Interviewer: The target is a DUF2147 domain-containing protein from Candidatus Opimibacter skivensis.

Its sequence is: MKTLLSTLIFFLMGLTSIYPQDYSLVGTWQGTKDGETGKFIFDKKGYAIMDQGGEKIGGKKYIAQGMTLKVIYDVNPTTDPKTIDFIIKKVDDDTEITRMVGIYKFVNEKTLILNLNTLDKVRPRKFDPHGEDQIVLSKIR

The starting nanobody, numbered sequentially along the chain, is: QVQLVESGGGLVQAEGSLRLSCLVSGDIPKHYALGWYRQAPGKQREFVARITDILGIIYADSVRGRFTISKDNSKKTLYLQMGSLQPEDTAVYYCRLKTKRSYWGQGTQVTVSS

Structure prediction before any mutation:
């Protein structure tokens, strides 16, 4: 009784300790890198909008090159580093056109570091404060 | 060694047009982005337009509808067609090639008189 109860309590406390106090990606995030101001908007339904230099891409439905497209974000918060994919799909048949792969971490509830490969589909392996693909984002909404 | 050489800058009256060119030389990897940036006196360098393989063409708000970016892969040349030019477009315009690192050209001056 005592040993089992003590082990169970310690194990349950350990489980709550290993659940990271992850902050939510849901919201609007803004940052500037190399003269570019960008916004990333994540909604609760898994859609993303990327607004770079005032040109919006994404959401549930947008038109590009004669196609009706959507952008879904997909995360794995259990990996180190945590991963994020932006997946561009046709709305009509859910065909994946392309994706961008990246990693992310929270500095705090309102500060997000995103490293996103926009050139090819090779996932970044680590954060690099001097890297060309890394941006610091502040939550504005 | 990668080199970028801009050309086509000059003096133009407001509402006028210019076409900038950027000749890219050297060994270039399969995946890259090409873009234009500008820096006006007393201001930070700002994004103008970029071509990417993954996202296609991206424009800054201030130039969308007036500027057109394009490239000719056979000539290894990036272009910026600038129309409806205004005095606030006055800047040094830089070409950028982004691979895992960035390469910048020397810039070309664009001056728009009122």
């Amino acid at each position: 009784m005592k040993t089992l109860l003590s082990t169970l309590i310690f194990f349950l406390m350990g489980l709550t300790s290993i659940y990271p106090q992850d902050y939510s990606l849901v919201g609007t995030w803004q940052g500037t890198k190399d003269g570019e101001t960008g916004k990333f908007i994540f909604d609760k339904k898994g859609y993303a909008i990327m607004d770079q230099g005032g040109e919006k891409i994404g959401g549930k439905k947008y038109i590009a090159q004669g196609m009706t497209l959507k952008v879904i974000y997909d995360v794995n918060p259990t990996t180190d580093p945590k991963t994020i994919d932006f997946i561009i799909k046709k709305v009509d048949d859910d065909t994946e056109i392309t994706r961008m792969v990246g990693i992310y971490k929270f500095v705090n509830e309102k500060t997000l570091i995103l490293n996103l490969n926009t050139l090819d589909k090779v996932r970044p392996r680590k954060f690099d404060p001097h890297g060309e693909d890394q941006i610091v984002l502040s939550k504005i909404r | 060694q990668v080199q970028l050489v801009e050309s086509g800058g000059g003096l133009v009256q407001a509402e006028g047009s210019l076409r900038l060119s950027c000749l890219v030389s050297g060994d270039i990897p399969k995946h890259y982005a090409l873009g234009w940036y500008r820096q006006a006196p007393g201001k930070q360098r700002e994004f103008v337009a970029r071509i990417t393989d993954i996202l296609g063409i991206i424009y800054a708000d201030s130039v969308r509808g007036r500027f057109t970016i394009s490239k000719d892969n056979s000539k290894k040349t990036l272009y910026l067609q600038m129309g409806s030019l205004q005095p606030e477009d006055t800047a040094v315009y830089y070409c950028r090639l982004k691979t895992k690192r960035s390469y910048w050209g020397q810039g070309t001056q664009v001056t728009v008189s009122s």

Designer: All structures and outcomes here are computed, not measured by experiment.

Interviewer: The first round makes Ile58→Leu in the nanobody's CDR2 and Lys98→Leu in CDR3. Ile58 rests against the target's Gln52, while Lys98 touches its Glu132 and forms a salt bridge with Asp133. Is the interaction likely to be reinforced?

Designer: No, it is likely left about as is, so neither change is kept. Leu58 meets the target's Glu55 and Ile57, and Leu98 its Leu119. These contacts may offset the lost salt bridge.

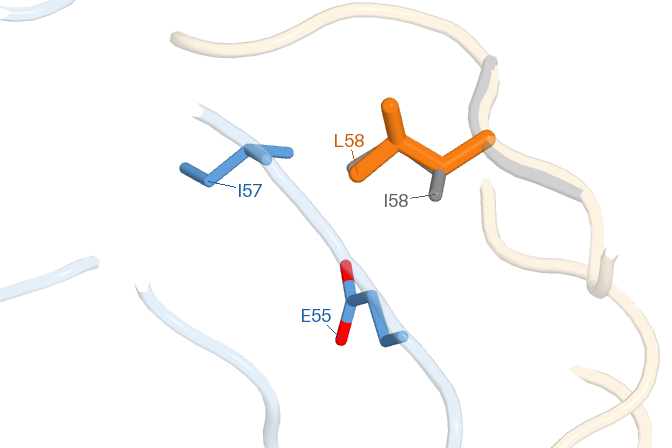
Ile58→Leu by the target's Glu55 and Ile57, with the old binder overlaid on the new pose; old side chains are gray, new ones orange and target residues blue. These views use one predicted model apiece and draw its polar contacts as dashes; the text follows the consensus of the predictions, so the two can differ.

Interviewer: Next come Ile57→Thr, where isoleucine grazes the target's Glu55, and Lys98→Arg, at that same salt bridge. Is predicted affinity enhanced?

Designer: No, it is comparable, and the starting design stays. Thr57 brushes the target's Gln65. Arg98 keeps the lysine's contacts and adds a hydrogen bond to the target's Glu132 backbone, apparently doing much the same job.

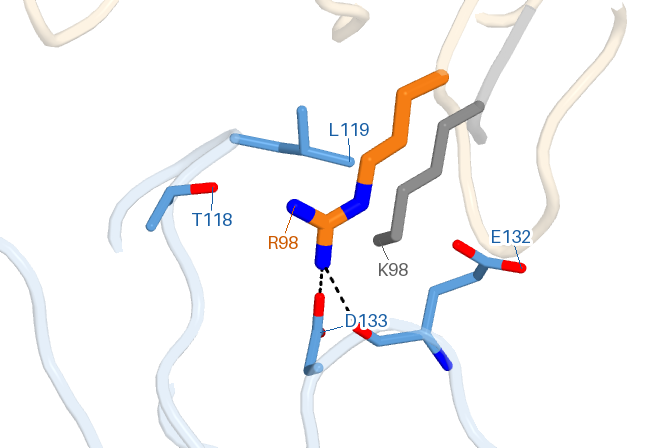
Lys98→Arg with the target's Thr118, Leu119, Glu132 and Asp133.

Interviewer: Take Ile58→Phe and Tyr59→Ile. Ile58 lies against the target's Gln52, and Tyr59 skims its Gln52, Gly53 and Glu55. Does the variant lose or gain predicted affinity?

Designer: It loses, and no reliable pose emerges. A rigid ring at 58 may fit poorly, or Tyr59 may help support CDR2.

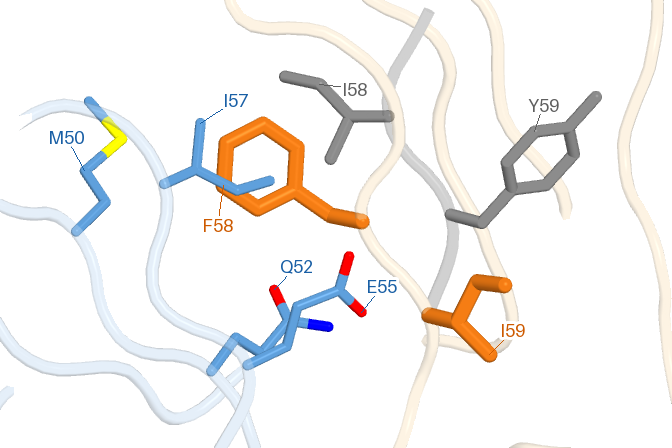
Ile58→Phe and Tyr59→Ile near the target's Met50, Gln52, Glu55 and Ile57.

Interviewer: What about Ile54→Leu with Ile58→Thr? Ile54, in CDR2, sits against the target's Met100, Thr118, Leu119 and Asp120, and Ile58 against its Gln52. Would this variant be preferred?

Designer: Yes, it is predicted to bind better and becomes the best design so far. Leu54 keeps those contacts, reaches the target's Lys121 and makes a backbone hydrogen bond to its Thr98. Thr58 hydrogen-bonds to the target's Glu55, which isoleucine's side chain cannot do. Either could outweigh the contact Leu55 loses with the target's Ile57.

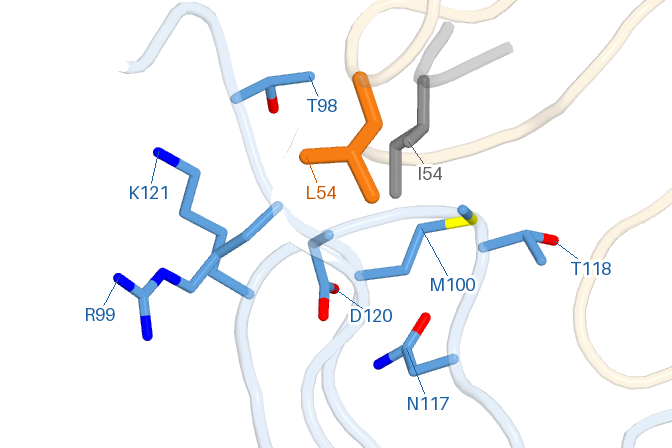
Ile54→Leu among the target's Thr98, Met100, Thr118, Asp120 and Lys121.

Interviewer: Now Arg50→Lys in CDR2 and Ser102→Tyr in CDR3. Arg50 forms a salt bridge with the target's Glu55, and Ser102 hydrogen-bonds to its Glu132. Is the interaction likely to be reinforced?

Designer: No, it is likely undermined severely, with no dependable pose. Lysine keeps the charge but lacks arginine's reach and forked tip, and tyrosine holds its hydroxyl much farther out than serine. Either could disrupt a polar contact.

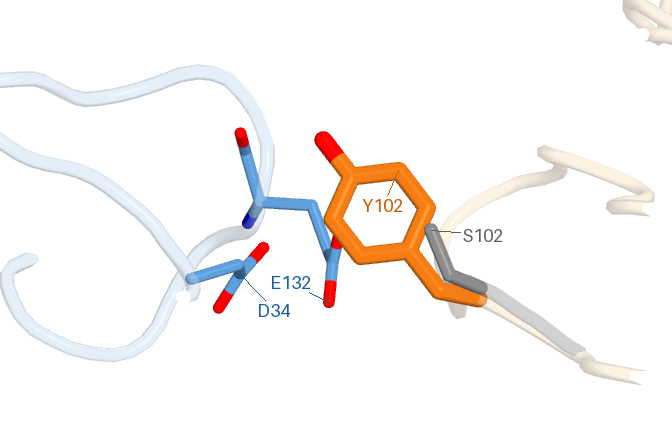
Ser102→Tyr, overlaid on the earlier pose, near the target's Asp34 and Glu132.

Interviewer: Consider Leu54→Tyr and Leu55→Ile. Leu54 contacts the target's Thr98, Met100 and Thr118 through Lys121, and Leu55 leans on its Met100. Is predicted affinity enhanced over the best design so far?

Designer: No, it is diminished. Tyr54 still meets the target's 118–121 loop and bonds to its Arg99 backbone, but gives up Thr98 and Met100. Ile55 touches the target's Met100 and Thr118. The ring may seat less well than leucine, though isoleucine could also be responsible.

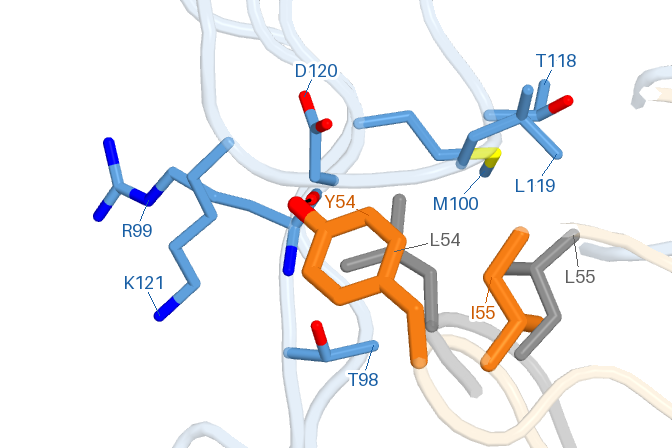
Leu54→Tyr and Leu55→Ile by the target's Thr98 to Met100 and Thr118 to Lys121.

Interviewer: Then Thr52→Ile and Leu55→Trp, both in CDR2. Thr52 just reaches the target's Thr118, and Leu55 rests on its Met100. Is predicted affinity lost or gained?

Designer: Much is lost, and the complex cannot be modelled with confidence. Both side chains grow, so crowding is plausible.

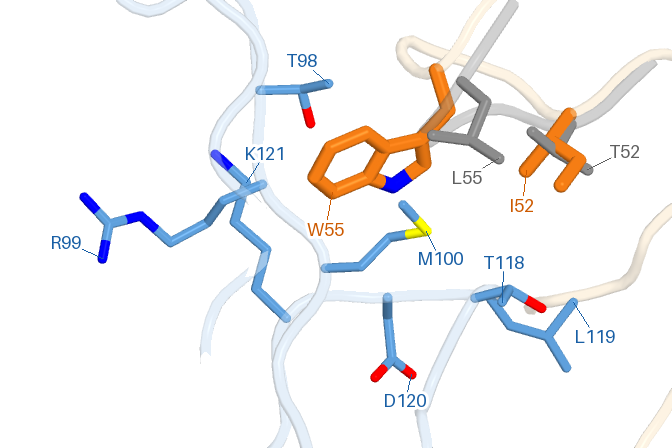
Leu55→Trp and Thr52→Ile, overlaid on the earlier pose, near the target's Met100 and Thr118.

Interviewer: In CDR3, Thr99→Leu and Arg101→Tyr replace residues that lightly touch the target's Leu119 and Glu132, respectively. Would this variant be preferred?

Designer: No, the best design so far is predicted to bind far better, and the variant's placement is uncertain. Such faint contacts don't explain it; the loop's shape may be disturbed.

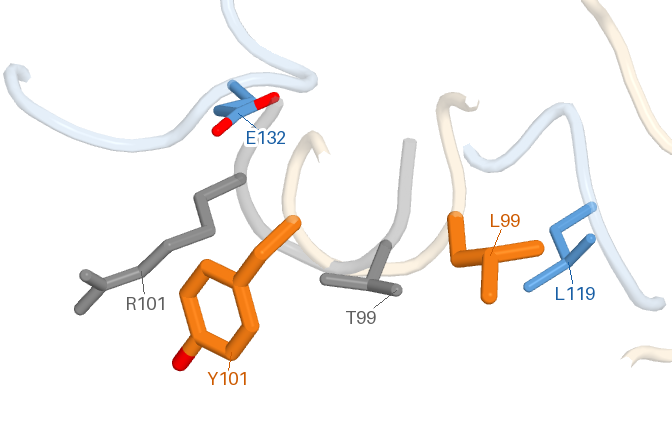
Thr99→Leu and Arg101→Tyr near the target's Leu119 and Glu132.

Interviewer: In CDR2, we have Asp53→Glu and Ile57→Ser. Asp53 has no consistent target contact, and Ile57 grazes the target's Gln65. Is the interaction likely to be reinforced?

Designer: Yes, likely reinforced, and both changes carry forward. Glu53 only brushes the target's Leu119, and Ser57 its Gln65, so their contacts explain little. A small polar residue at 57 might help the loop settle.

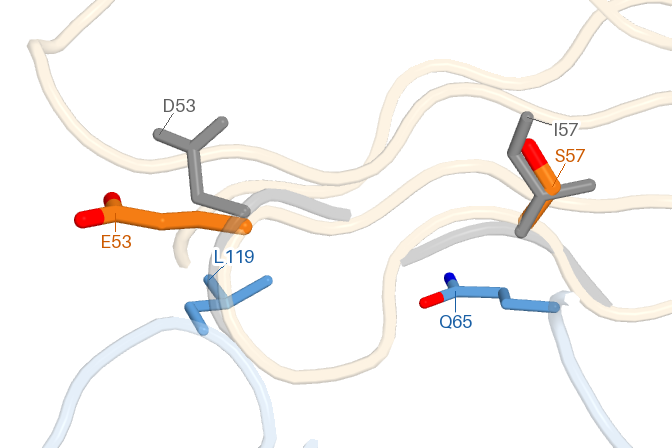
Ile57→Ser and Asp53→Glu near the target's Gln65 and Leu119.

Interviewer: Next are Ala33→Gly in CDR1 and Gly56→Ser in CDR2. Ala33 skims the target's Leu119, and Gly56 its Gln65. Is predicted affinity enhanced?

Designer: No, it is greatly diminished, with no trustworthy pose. Glycine permits backbone angles that other residues resist, so adding it at 33 could loosen one loop, and removing it at 56 could strain the other.

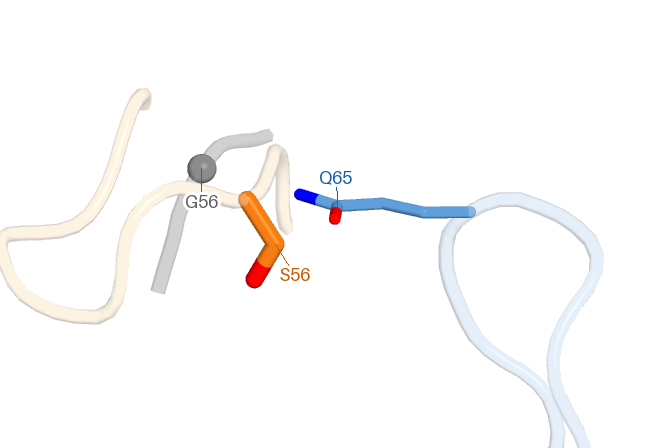
Gly56→Ser, overlaid on the earlier pose, beside the target's Gln65.

Interviewer: How about Thr52→Gln and Thr58→Ile? Thr52 lightly touches the target's Thr118, and Thr58 hydrogen-bonds to its Glu55. Does predicted affinity fall or rise?

Designer: It falls. Gln52 hydrogen-bonds to the target's Thr118, and Ile58 meets its Gln52 and Ile57, but the pose shifts. Arg50 and the framework's Phe47 leave the target's Glu55 for Glu36. The new bonds apparently don't repay the loss of the contacts around Glu55.

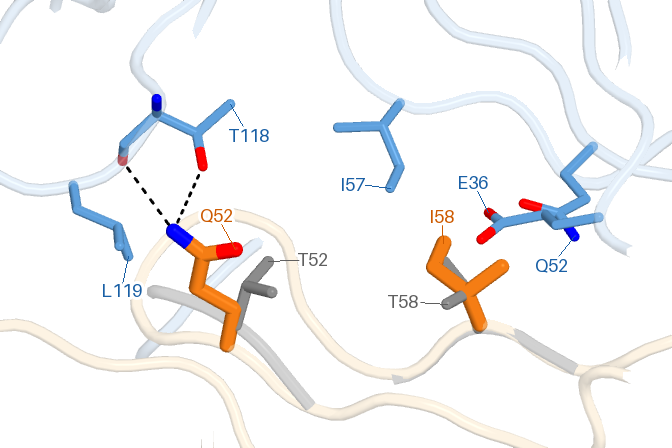
Thr58→Ile and Thr52→Gln near the target's Glu36, Gln52, Ile57 and Thr118, with the old binder overlaid on the new pose.

Interviewer: Take Thr52→Arg and Leu55→Arg. Thr52 grazes the target's Thr118. Leu55 now nestles against its Ile57, Ile88 and Met100, with a backbone hydrogen bond to Gln65. Would this variant be preferred?

Designer: No, the best design so far is predicted to bind far better. Arg52 merely brushes the target's Gln52, and Arg55 retains only Met100. The pose shifts, again taking Phe47 and Arg50 from the target's Glu55 to Glu36. A charge probably suits that hydrophobic patch poorly, and bulk at 52 may contribute.

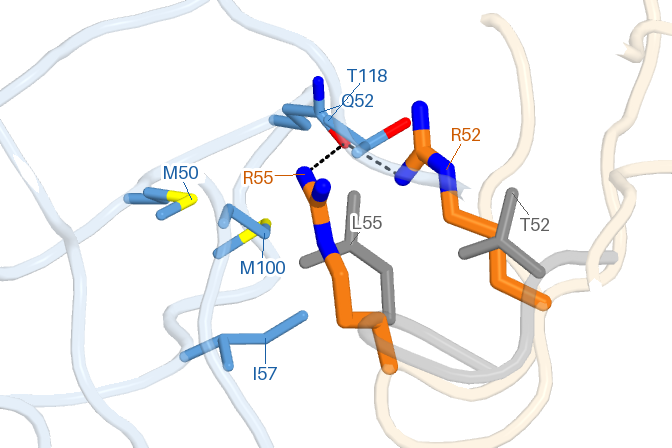
Leu55→Arg and Thr52→Arg near the target's Gln52, Ile57, Met100 and Thr118, with the old binder overlaid on the new pose.

Interviewer: Now Leu54→Ile and Ser57→Thr. Leu54 lies along the target's 118–121 loop and bonds through its backbone to the target's Thr98, while Ser57 skims Gln65. Is the interaction likely to be reinforced?

Designer: No, likely undermined. Ile54 touches the target's Thr98 but loses the hydrogen bond and the Lys121 contact, while Thr57 still only skims Gln65. This suggests leucine's shape matters, since isoleucine is equally hydrophobic but branches nearer the backbone. Thr57 may share the blame.

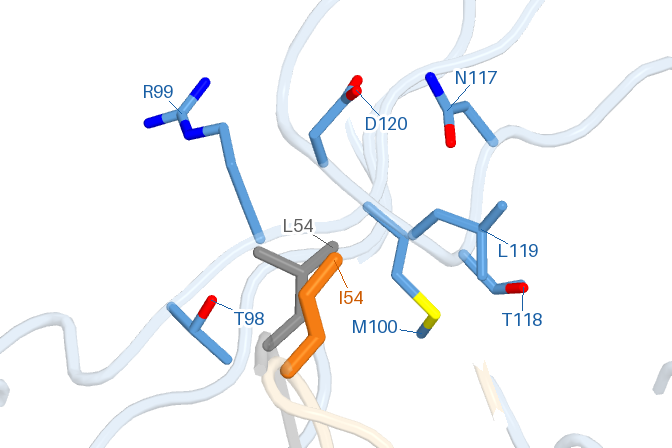
Leu54→Ile among the target's Thr98 to Met100 and Asn117 to Asp120.

Interviewer: Consider Arg50→Lys with Leu55→Glu. Arg50 pairs with the target's Glu55, and Leu55 covers its Ile57, Ile88 and Met100. Is predicted affinity enhanced?

Designer: No, it is sharply diminished, and no reliable pose is found. Burying a carboxylate among hydrophobic residues is costly, but Lys50 also appeared in an earlier large loss, so either could be responsible.

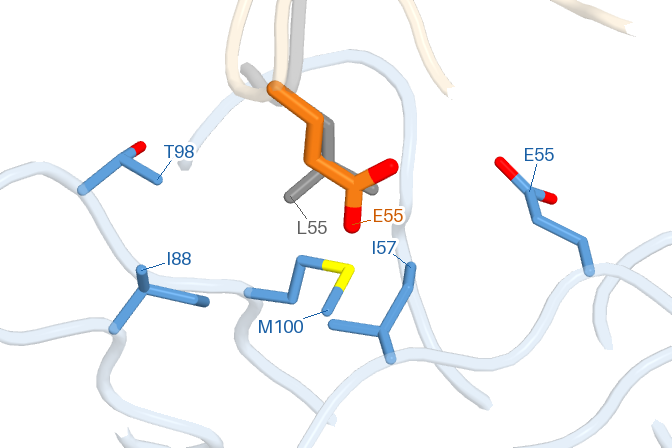
Leu55→Glu, overlaid on the earlier pose, near the target's Glu55, Ile57, Ile88 and Met100.

Interviewer: In CDR3, take Arg96→Tyr and Thr99→Val. Arg96 forms a salt bridge with the target's Glu132, and Thr99 brushes its Leu119. Is predicted affinity lost or gained?

Designer: It is lost by a wide margin, with the pose in doubt. Tyrosine cannot supply a positive charge to this acidic region. Valine also removes Thr99's hydroxyl, which might support the loop.

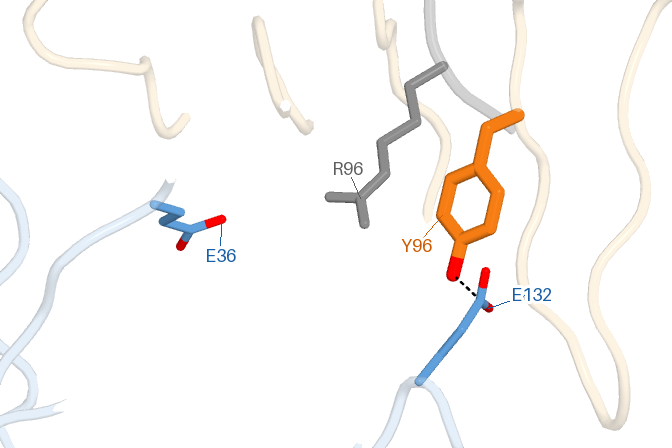
Arg96→Tyr near the target's Glu36 and Glu132.

Interviewer: What of Gly56→Asp and Arg96→Ile? Gly56 grazes the target's Gln65, and Arg96 pairs with its Glu132. Would this variant be preferred?

Designer: No, the best design so far is predicted to bind much better, and the variant finds no convincing pose. Isoleucine cannot form the salt bridge, and aspartate may strain a turn that needs glycine.

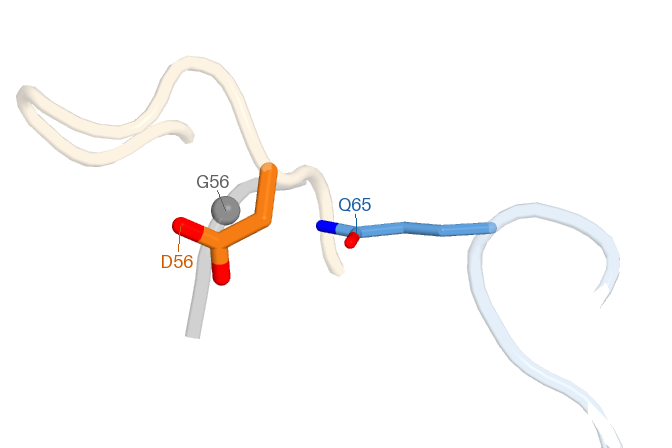
Gly56→Asp, overlaid on the earlier pose, beside the target's Gln65.

Interviewer: Next, Leu54→Gly and Arg96→Lys. Leu54 contacts the target's Thr98 and 118–121 loop, and Arg96 has its salt bridge to Glu132. Is the interaction likely to be reinforced?

Designer: No, likely undermined badly. Gly54 only skims the target's Ile97 and Thr98, and Leu55 slides from its Met100 to Thr98. Lys96 makes faint contact with the target's Glu36 and no salt bridge. Both the missing leucine and the lost ion pair probably matter.

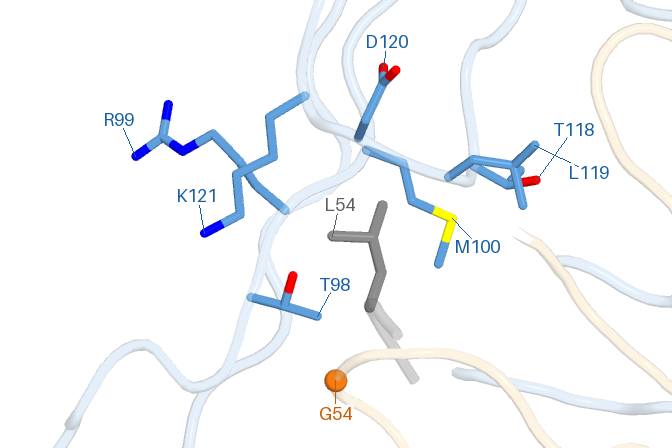
Leu54→Gly by the target's Thr98 to Met100 and Thr118 to Lys121.

Interviewer: Now Thr52→Ser and Arg101→Glu. Thr52 lightly touches the target's Thr118, and Arg101 its Glu132. Is predicted affinity enhanced?

Designer: Yes, enhanced, and both changes are kept. Ser52 makes no consistent contact, and Glu101 only brushes the target's Glu132, so the contacts don't explain the gain. Every variant with a larger residue at 52 fared worse, so serine may relieve crowding, though its effect can't be separated from Glu101's.

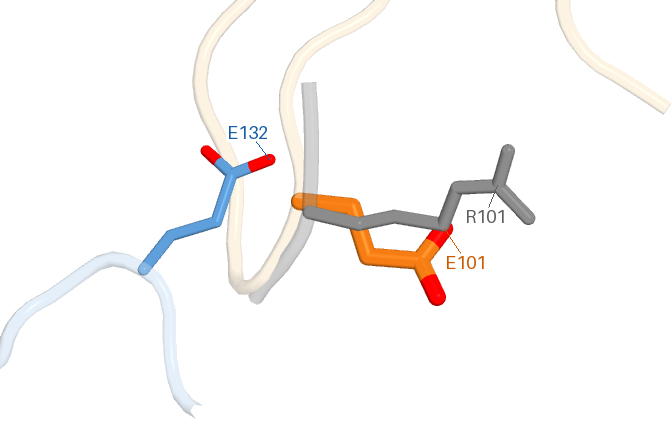
Arg101→Glu beside the target's Glu132.

Interviewer: Which design is best overall?

Designer: This last one, with Thr52→Ser, Asp53→Glu, Ile54→Leu, Ile57→Ser, Ile58→Thr and Arg101→Glu. It has a confidently modelled interface and is predicted to bind far better than the start.

Its sequence is: QVQLVESGGGLVQAEGSLRLSCLVSGDIPKHYALGWYRQAPGKQREFVARISELLGSTYADSVRGRFTISKDNSKKTLYLQMGSLQPEDTAVYYCRLKTKESYWGQGTQVTVSS

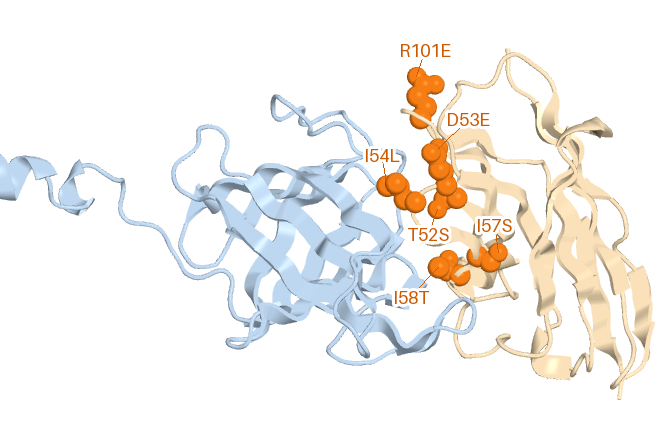
The final complex, with the target pale blue, the binder pale orange and side chains that differ from the start as orange spheres.

Interviewer: What does this target want from a binder?

Designer: The predictions favor leucines at nanobody positions 54 and 55, the first along the target's 118–121 loop and the second on its Ile57 and Met100. His31 also meets that loop, at Leu119 and Asp120.

Around the leucines, they favor partners for the target's charges. The target's Glu55 takes a salt bridge from Arg50, a hydrogen bond from Thr58 and packing from Phe47. Its Glu36 pairs with Arg96, its Asp133 with Lys98 and its Lys56 with Asp61, while its Glu132 hydrogen-bonds to Ser102. Position 98 seems comparatively tolerant, and serine appears to suit 52 and 57.

The predictions disfavor bulk at 52, a ring or glycine at 54, and charge or a large ring at 55. They also argue against replacing Arg50, Gly56 or Arg96, even with lysine for arginine, and against a hydrophobic residue for Thr99. Since the changes all come in pairs, each of these single-position preferences remains an inference.